Biochemist: The target is a protein from Campylobacterales that resembles micrococcal nuclease, or thermonuclease, possibly just one domain of it. The binder is a 65-residue minibinder.

Target sequence: MNTKFLLSSLMLFSALWLHAEEISGKVIKVADGDTLTILTSSKEQVRIRLASIDAPEKSQDFGNVSKKSLNSMCYGTNANVVVQDTDRYGRKVGVVYCNGIEVNLEQVERGLAWVYIKYAKEQKYFDAESRAKNKKIGIWSMNNLTPAWEFRKSHQE

Starting binder: MKRTEKEEYKEELMYYKAVAYHNEKKIKNPGLSPEQLEFYKKELKKKSKEFEELQKEFEEKFGKQ

In silico complex, binder last:
Amino acid sequence: MNTKFLLSSLMLFSALWLHAEEISGKVIKVADGDTLTILTSSKEQVRIRLASIDAPEKSQDFGNVSKKSLNSMCYGTNANVVVQDTDRYGRKVGVVYCNGIEVNLEQVERGLAWVYIKYAKEQKYFDAESRAKNKKIGIWSMNNLTPAWEFRKSHQE
Amino acid sequence: MKRTEKEEYKEELMYYKAVAYHNEKKIKNPGLSPEQLEFYKKELKKKSKEFEELQKEFEEKFGKQ
């Protein structure tokens, strides 16, 4: 397909669409409460980091149940991912939909992830976190709460 | 730090109970799509069954103390 003038026109429109990149695939692994892997129709395995949230680490309180929650919503489903970025580890960072559920937001609503302030910009995330805090759901049921990012610093692993 | 087995059970029981309550509230939301509604109904049924099984297991292990 040589399409030099068509490629130029498509690349201009494609650049606009690259800011709204979407990918999809079957969820074949859930690594923790904010990380999963999809298998695309082209058989590529793509690691996805859920945007705007930070789930408890595997060894942290509520880490296992946060993972179970994401697994319950997504494992074996065809997920749609609205990609926002690619991080330094090669993961796509995005908003993930499983069974029509925005699972990033759902994890926060369930008290199984923090809102990651540096990247979260939508009011619905902050409102969901506030509701979970007020009802003392999940991570908010603990008296001495260490956010996942602080837990990672103190464990250096 | 290693958590005790009893503490892990309690954490999981709290999770199942909270998810069931959350899903009951979601099902009453008039803005759900049919796909979303089906998901919450199915998850509610599954998690309620798992809660009962886990609660029985917990009582067998720790309820005699």

Where do they meet?

Structural biologist: Two binder helices lie across a site that includes the target's loop from K58 to F62, the helical stretch from N64 to M73, the loop from N99 to I101, and nearby E106, E109, R110 and L112. All structures and outcomes here are computed, with effects on binding inferred from models of the complex rather than measured.

Biochemist: Each step modifies the baseline, the best design so far. What does F39→L do in the second helix?

Structural biologist: It is predicted to be harmful. The phenylalanine rests against target M73, N99 and I101, whereas leucine reaches only N99, and binder E35 and Q36 also lose contacts. The smaller side chain probably cannot span this partly nonpolar patch.

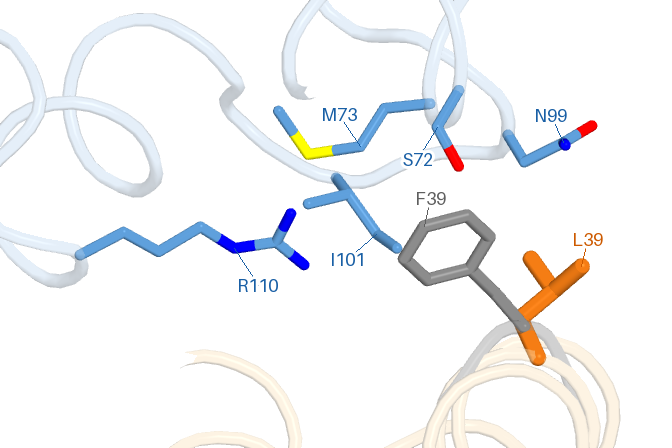
F39→L beside target M73, N99 and I101, with the old side chain gray, the new one orange and target residues blue. Here and below, any dashes link polar atoms that lie close in one sampled model; the discussion ignores those that don't recur across predictions.

Biochemist: And Y15→L, in the first helix?

Structural biologist: The calculation disfavors it. Leucine keeps the tyrosine's contacts with target V65 and L112 but misses S69, and binder E43 loses its hydrogen bond to target S72. Nonpolar character alone seems insufficient without the tyrosine's reach.

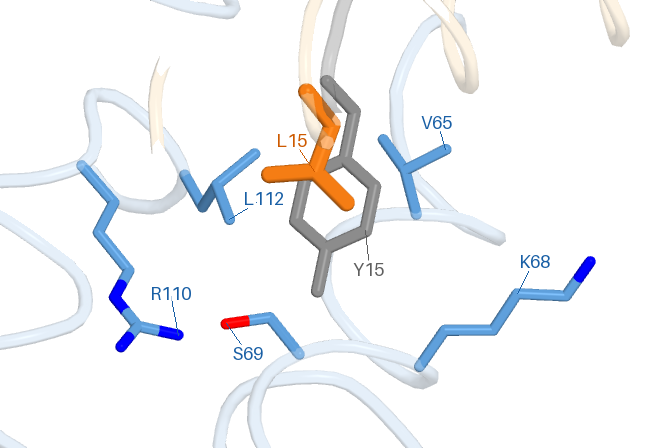
Y15→L with target V65, S69 and L112.

Biochemist: What about E11→M + Y15→S?

Structural biologist: The pair is predicted to destabilize the complex. Methionine lies against target D61 and F62, removing a like-charge pairing with D61 but giving up the V65 contact and a hydrogen bond to the F62 backbone. Serine only grazes V65 and L112. Binder R3 gains backbone hydrogen bonds to the target loop, evidently too little to compensate. The two swaps' effects cannot be separated.

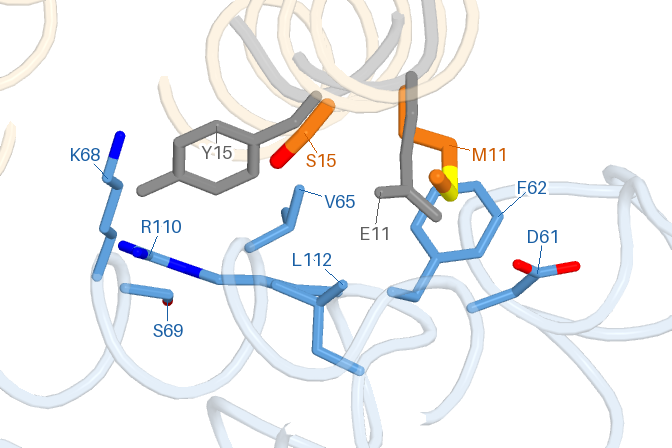
E11→M + Y15→S near target D61, F62, V65 and L112.

Biochemist: How does Y9→L + E35→Q fare?

Structural biologist: It is predicted to be helpful, and becomes the baseline. Position 9, in the first helix, makes no lasting target contact with either side chain. Position 35, in the second, touches target N99 with or without its charge, while binder Q36 loses contact with target I101. These contacts don't explain the gain, and neither swap can claim it alone.

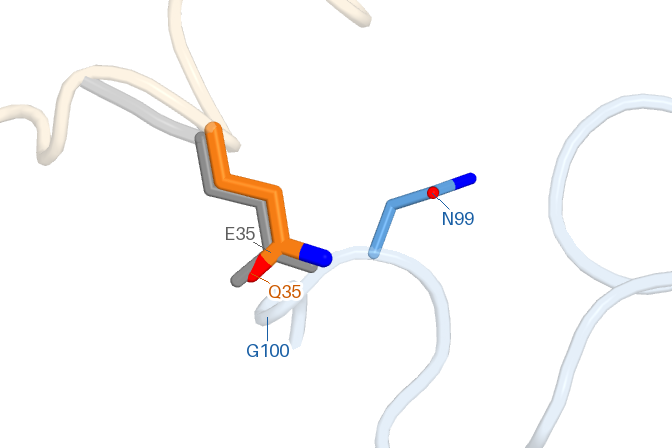
E35→Q beside target N99 and G100.

Biochemist: Binder E11 sits near the target's acidic D61. What happens with E11→K?

Structural biologist: It is strongly disfavored by the calculation. Lysine forms a salt bridge with D61 and still touches F62, but the hydrogen bond to the F62 backbone goes, as does binder E12's contact with target V65. Burying a positive charge beside nonpolar F62 may be costly, though the contacts don't settle the cause.

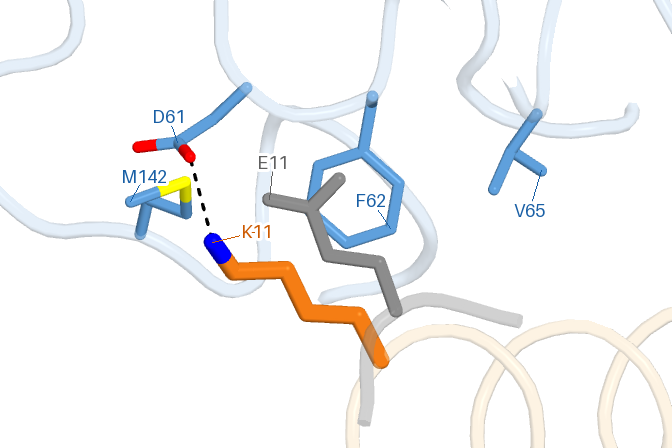
E11→K among target D61, F62 and V65.

Biochemist: And F39→S + Y40→L, in the second helix?

Structural biologist: That is predicted to be very harmful. In the baseline, F39 covers target S72, M73, N99 and I101, while Y40 leans on I101 and hydrogen-bonds to E106. The variant cannot be placed reliably on the target, so its contacts are unknown. Removing both rings plausibly strips this helix of its main support.

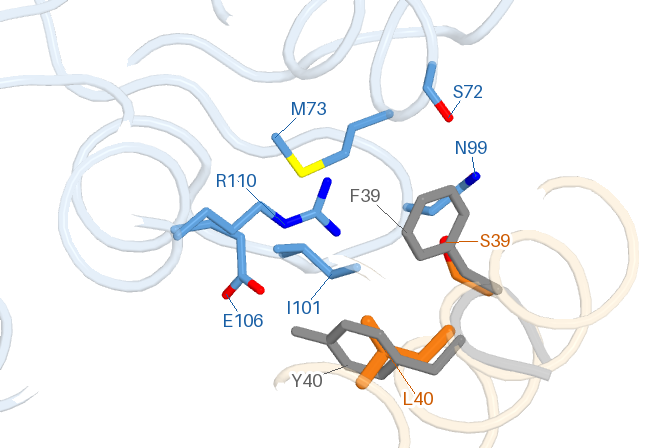
F39→S + Y40→L, with target M73, N99, I101 and E106.

Biochemist: What comes of R3→D + Y15→F?

Structural biologist: Together they are predicted to destabilize the complex severely. R3, in the binder's opening loop, forms a salt bridge with target D61; aspartate has the same charge as D61 and finds no stable partner. Phenylalanine keeps target V65, S69 and L112 but loses K68. The broken charge pair is a plausible cause, but the missing hydroxyl could matter too.

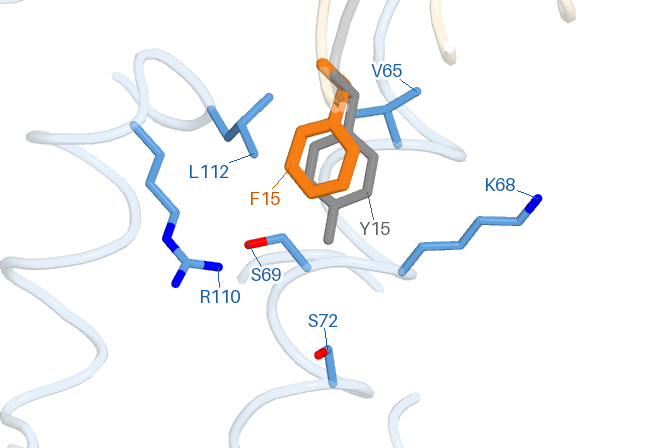
Y15→F with target V65, K68, S69 and L112.

Biochemist: Next is E8→P, early in the first helix.

Structural biologist: The calculation disfavors it. The glutamate hydrogen-bonds to target N64, and proline makes no consistent contact. Lacking a backbone amide hydrogen, proline may also disturb the helix.

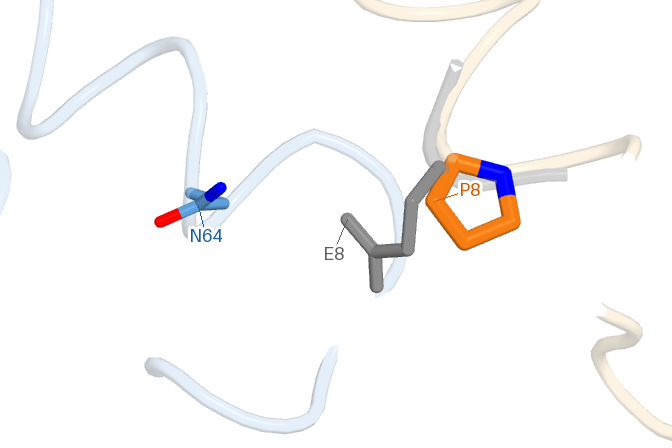
E8→P near target N64.

Biochemist: And a turn further along, E11→P?

Structural biologist: It is predicted to be highly harmful. Proline keeps only target F62, losing D61 and the backbone hydrogen bond. Binder R3 also loses its packing against D61, and binder Y15 slips off target K68 and S69. Such widespread losses suggest a distorted or shifted helix.

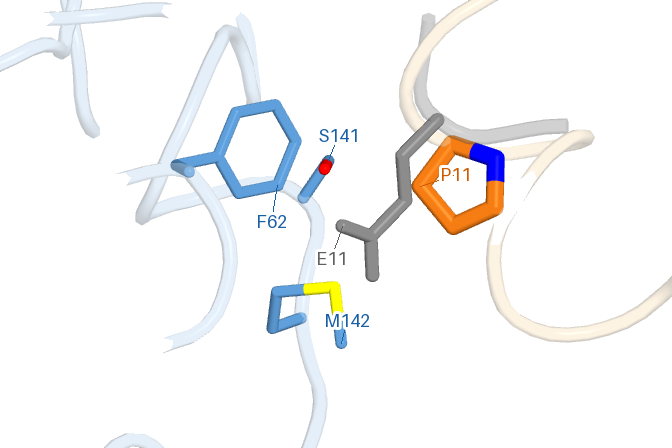
E11→P with target F62, S141 and M142, the old binder overlaid on the new pose.

Biochemist: What about E11→I?

Structural biologist: This swap is predicted to stabilize the complex, and joins Y9→L + E35→Q in the baseline. Isoleucine nestles against target D61, F62 and V65, adding V65 and removing the negative charge near D61. The hydrogen bond to the F62 backbone disappears here too, so its loss alone cannot explain the lysine or proline results. The spot seems to suit an uncharged, nonpolar side chain that a helix can accommodate.

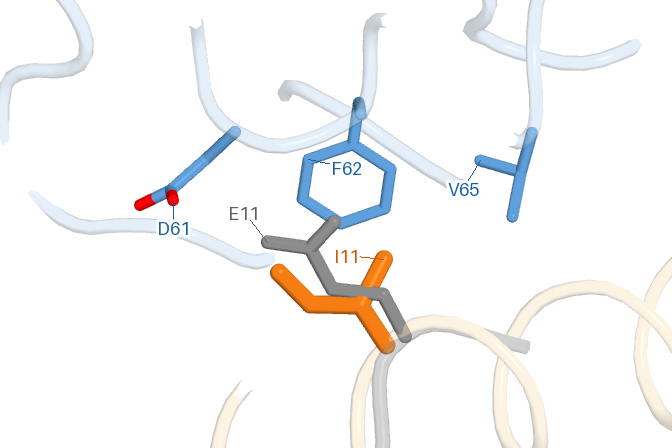
E11→I against target D61, F62 and V65.

Biochemist: How does N23→D do, later in that helix?

Structural biologist: It is predicted to be harmful. Asparagine just brushes target R110, and aspartate forms a salt bridge with it, while binder F39 loses contact with target S72. Binder E43 already pairs with R110, so another acid may add little to offset the cost of shedding its water.

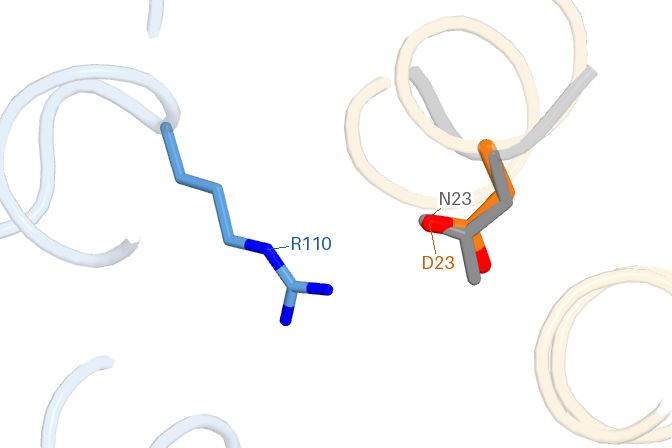
N23→D beside target R110.

Biochemist: And K6→R?

Structural biologist: That is predicted to be harmless, with no clear gain, so the baseline keeps lysine. Neither side chain at this first-helix position engages the target consistently, and the charge is unchanged.

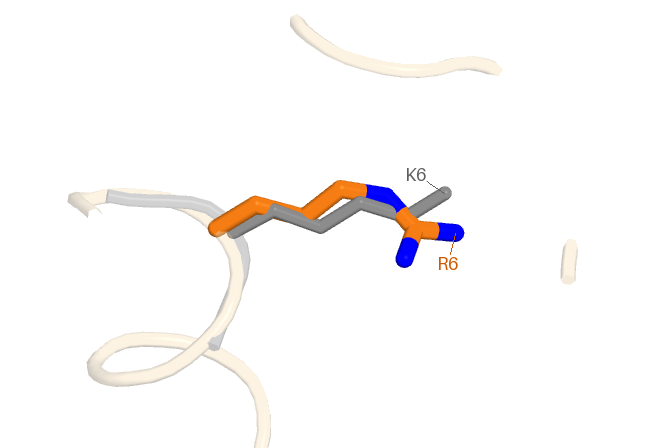
K6→R, with no target residue close enough to be drawn.

Biochemist: What does E43→G do in the second helix?

Structural biologist: The calculation disfavors it heavily. Glutamate hydrogen-bonds to target S72 and forms a salt bridge with R110, and glycine does neither. Binder H22 also loses its packing against target E106 and R110, and binder Y15 against K68. E43 may help seat both helices, and glycine's flexibility could add to the cost.

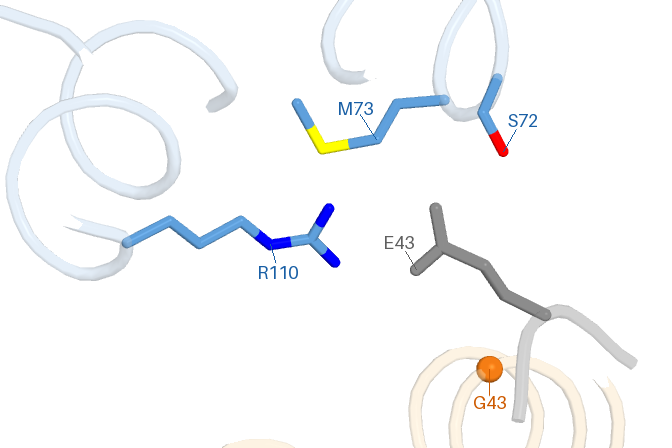
E43→G with target S72, M73 and R110.

Biochemist: What about Y15→V + N23→D?

Structural biologist: A large destabilization of the complex is predicted. In this baseline, Y15 touches target V65, K68, S69 and L112 and hydrogen-bonds to the S69 backbone. Valine keeps V65 and L112 and picks up F62, but loses K68 and S69. Aspartate pairs with target R110 yet also sits near acidic E106, which loses its salt bridge to binder K26.

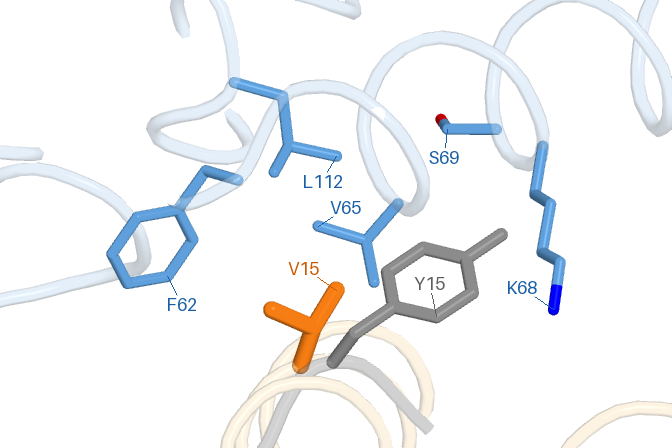
Y15→V with target F62, V65, K68, S69 and L112.

Biochemist: And L44→A, in the second helix?

Structural biologist: It is predicted to be harmful, although neither side chain has a regular target contact. Elsewhere, binder K26 loses its salt bridge to target E106 and binder F39 loses S72, while H22 and Q36 gain contacts. The leucine might brace the binder's own fold, but that is an inference.

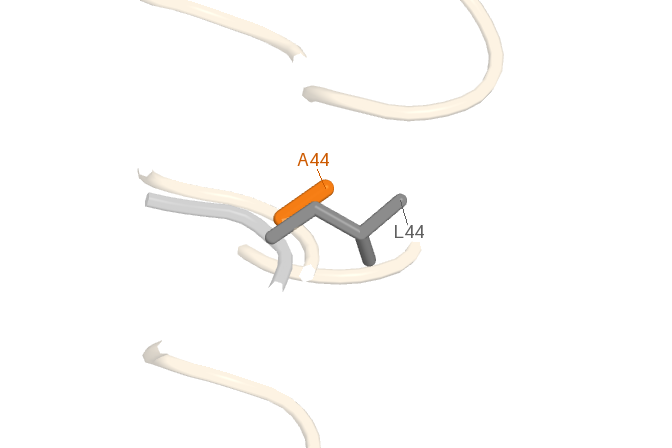
L44→A, with no target residue near enough to show.

Biochemist: How does E8→Q + K26→F come out?

Structural biologist: It is strongly disfavored by the calculation. In the baseline, E8 hydrogen-bonds to target N64, and K26, late in the first helix, forms salt bridges with target E106 and E109. No trustworthy placement emerges for the variant. Glutamine can still form hydrogen bonds, whereas phenylalanine cannot pair with acids, so I suspect position 26, without being able to isolate it.

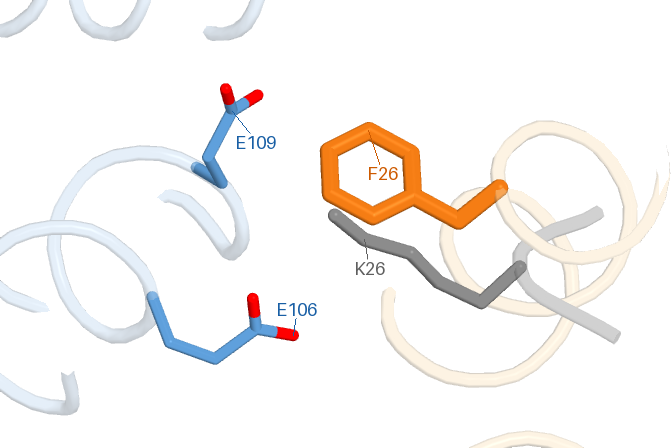
K26→F near target E106 and E109.

Biochemist: And Y15→V by itself?

Structural biologist: It is predicted to be harmful, though less so than with N23→D, so both swaps appear to contribute there. Valine again touches target F62, V65 and L112 but loses K68 and S69, including the backbone hydrogen bond. As with leucine, the side chain seems too short to do the tyrosine's job.

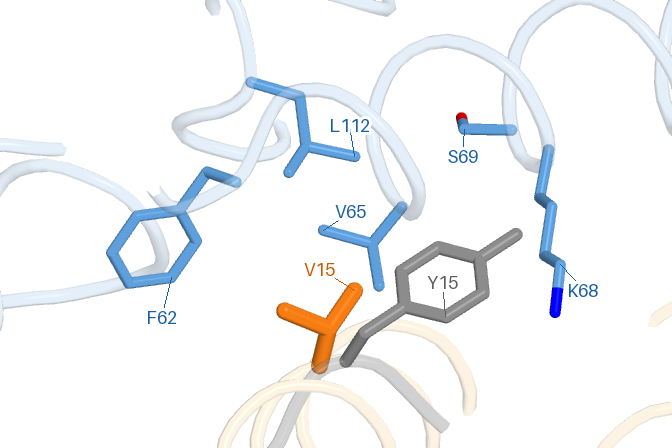
Y15→V alone, among target F62, V65, K68, S69 and L112.

Biochemist: Which design is best overall?

Structural biologist: The one carrying Y9→L + E11→I + E35→Q. The calculation strongly favors it over the start, and its interface is modelled with confidence.

Final binder: MKRTEKEELKIELMYYKAVAYHNEKKIKNPGLSPQQLEFYKKELKKKSKEFEELQKEFEEKFGKQ

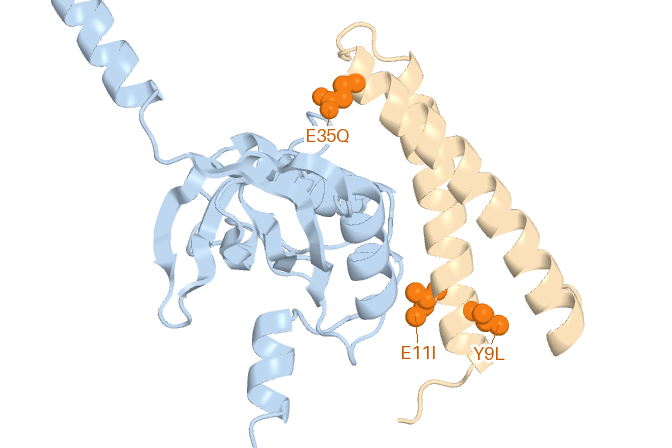
The whole final complex, with the target pale blue, the binder pale orange and side chains that differ from the start as orange spheres.

Biochemist: So what does this target want from a binder?

Structural biologist: The predictions favor nonpolar packing supported by well-placed polar groups. On the binder's first helix, that means isoleucine at 11 against target F62 and V65, and tyrosine at 15 reaching from V65 and L112 to S69. On the second, it means phenylalanine at 39 over target M73 and I101, and glutamate at 43 linking S72 and R110. They also favor keeping binder E8 for target N64, and L44 despite its lack of direct contact. Binder R3 at target D61, K26 at E106 and E109, and Y40 at I101 and E106 look worth keeping, though each changes only alongside another swap.

The predictions argue against smaller side chains at 15, 39, 43 or 44, proline at 8 or 11, and lysine at 11 or aspartate at 23, even though those last two each make a new salt bridge.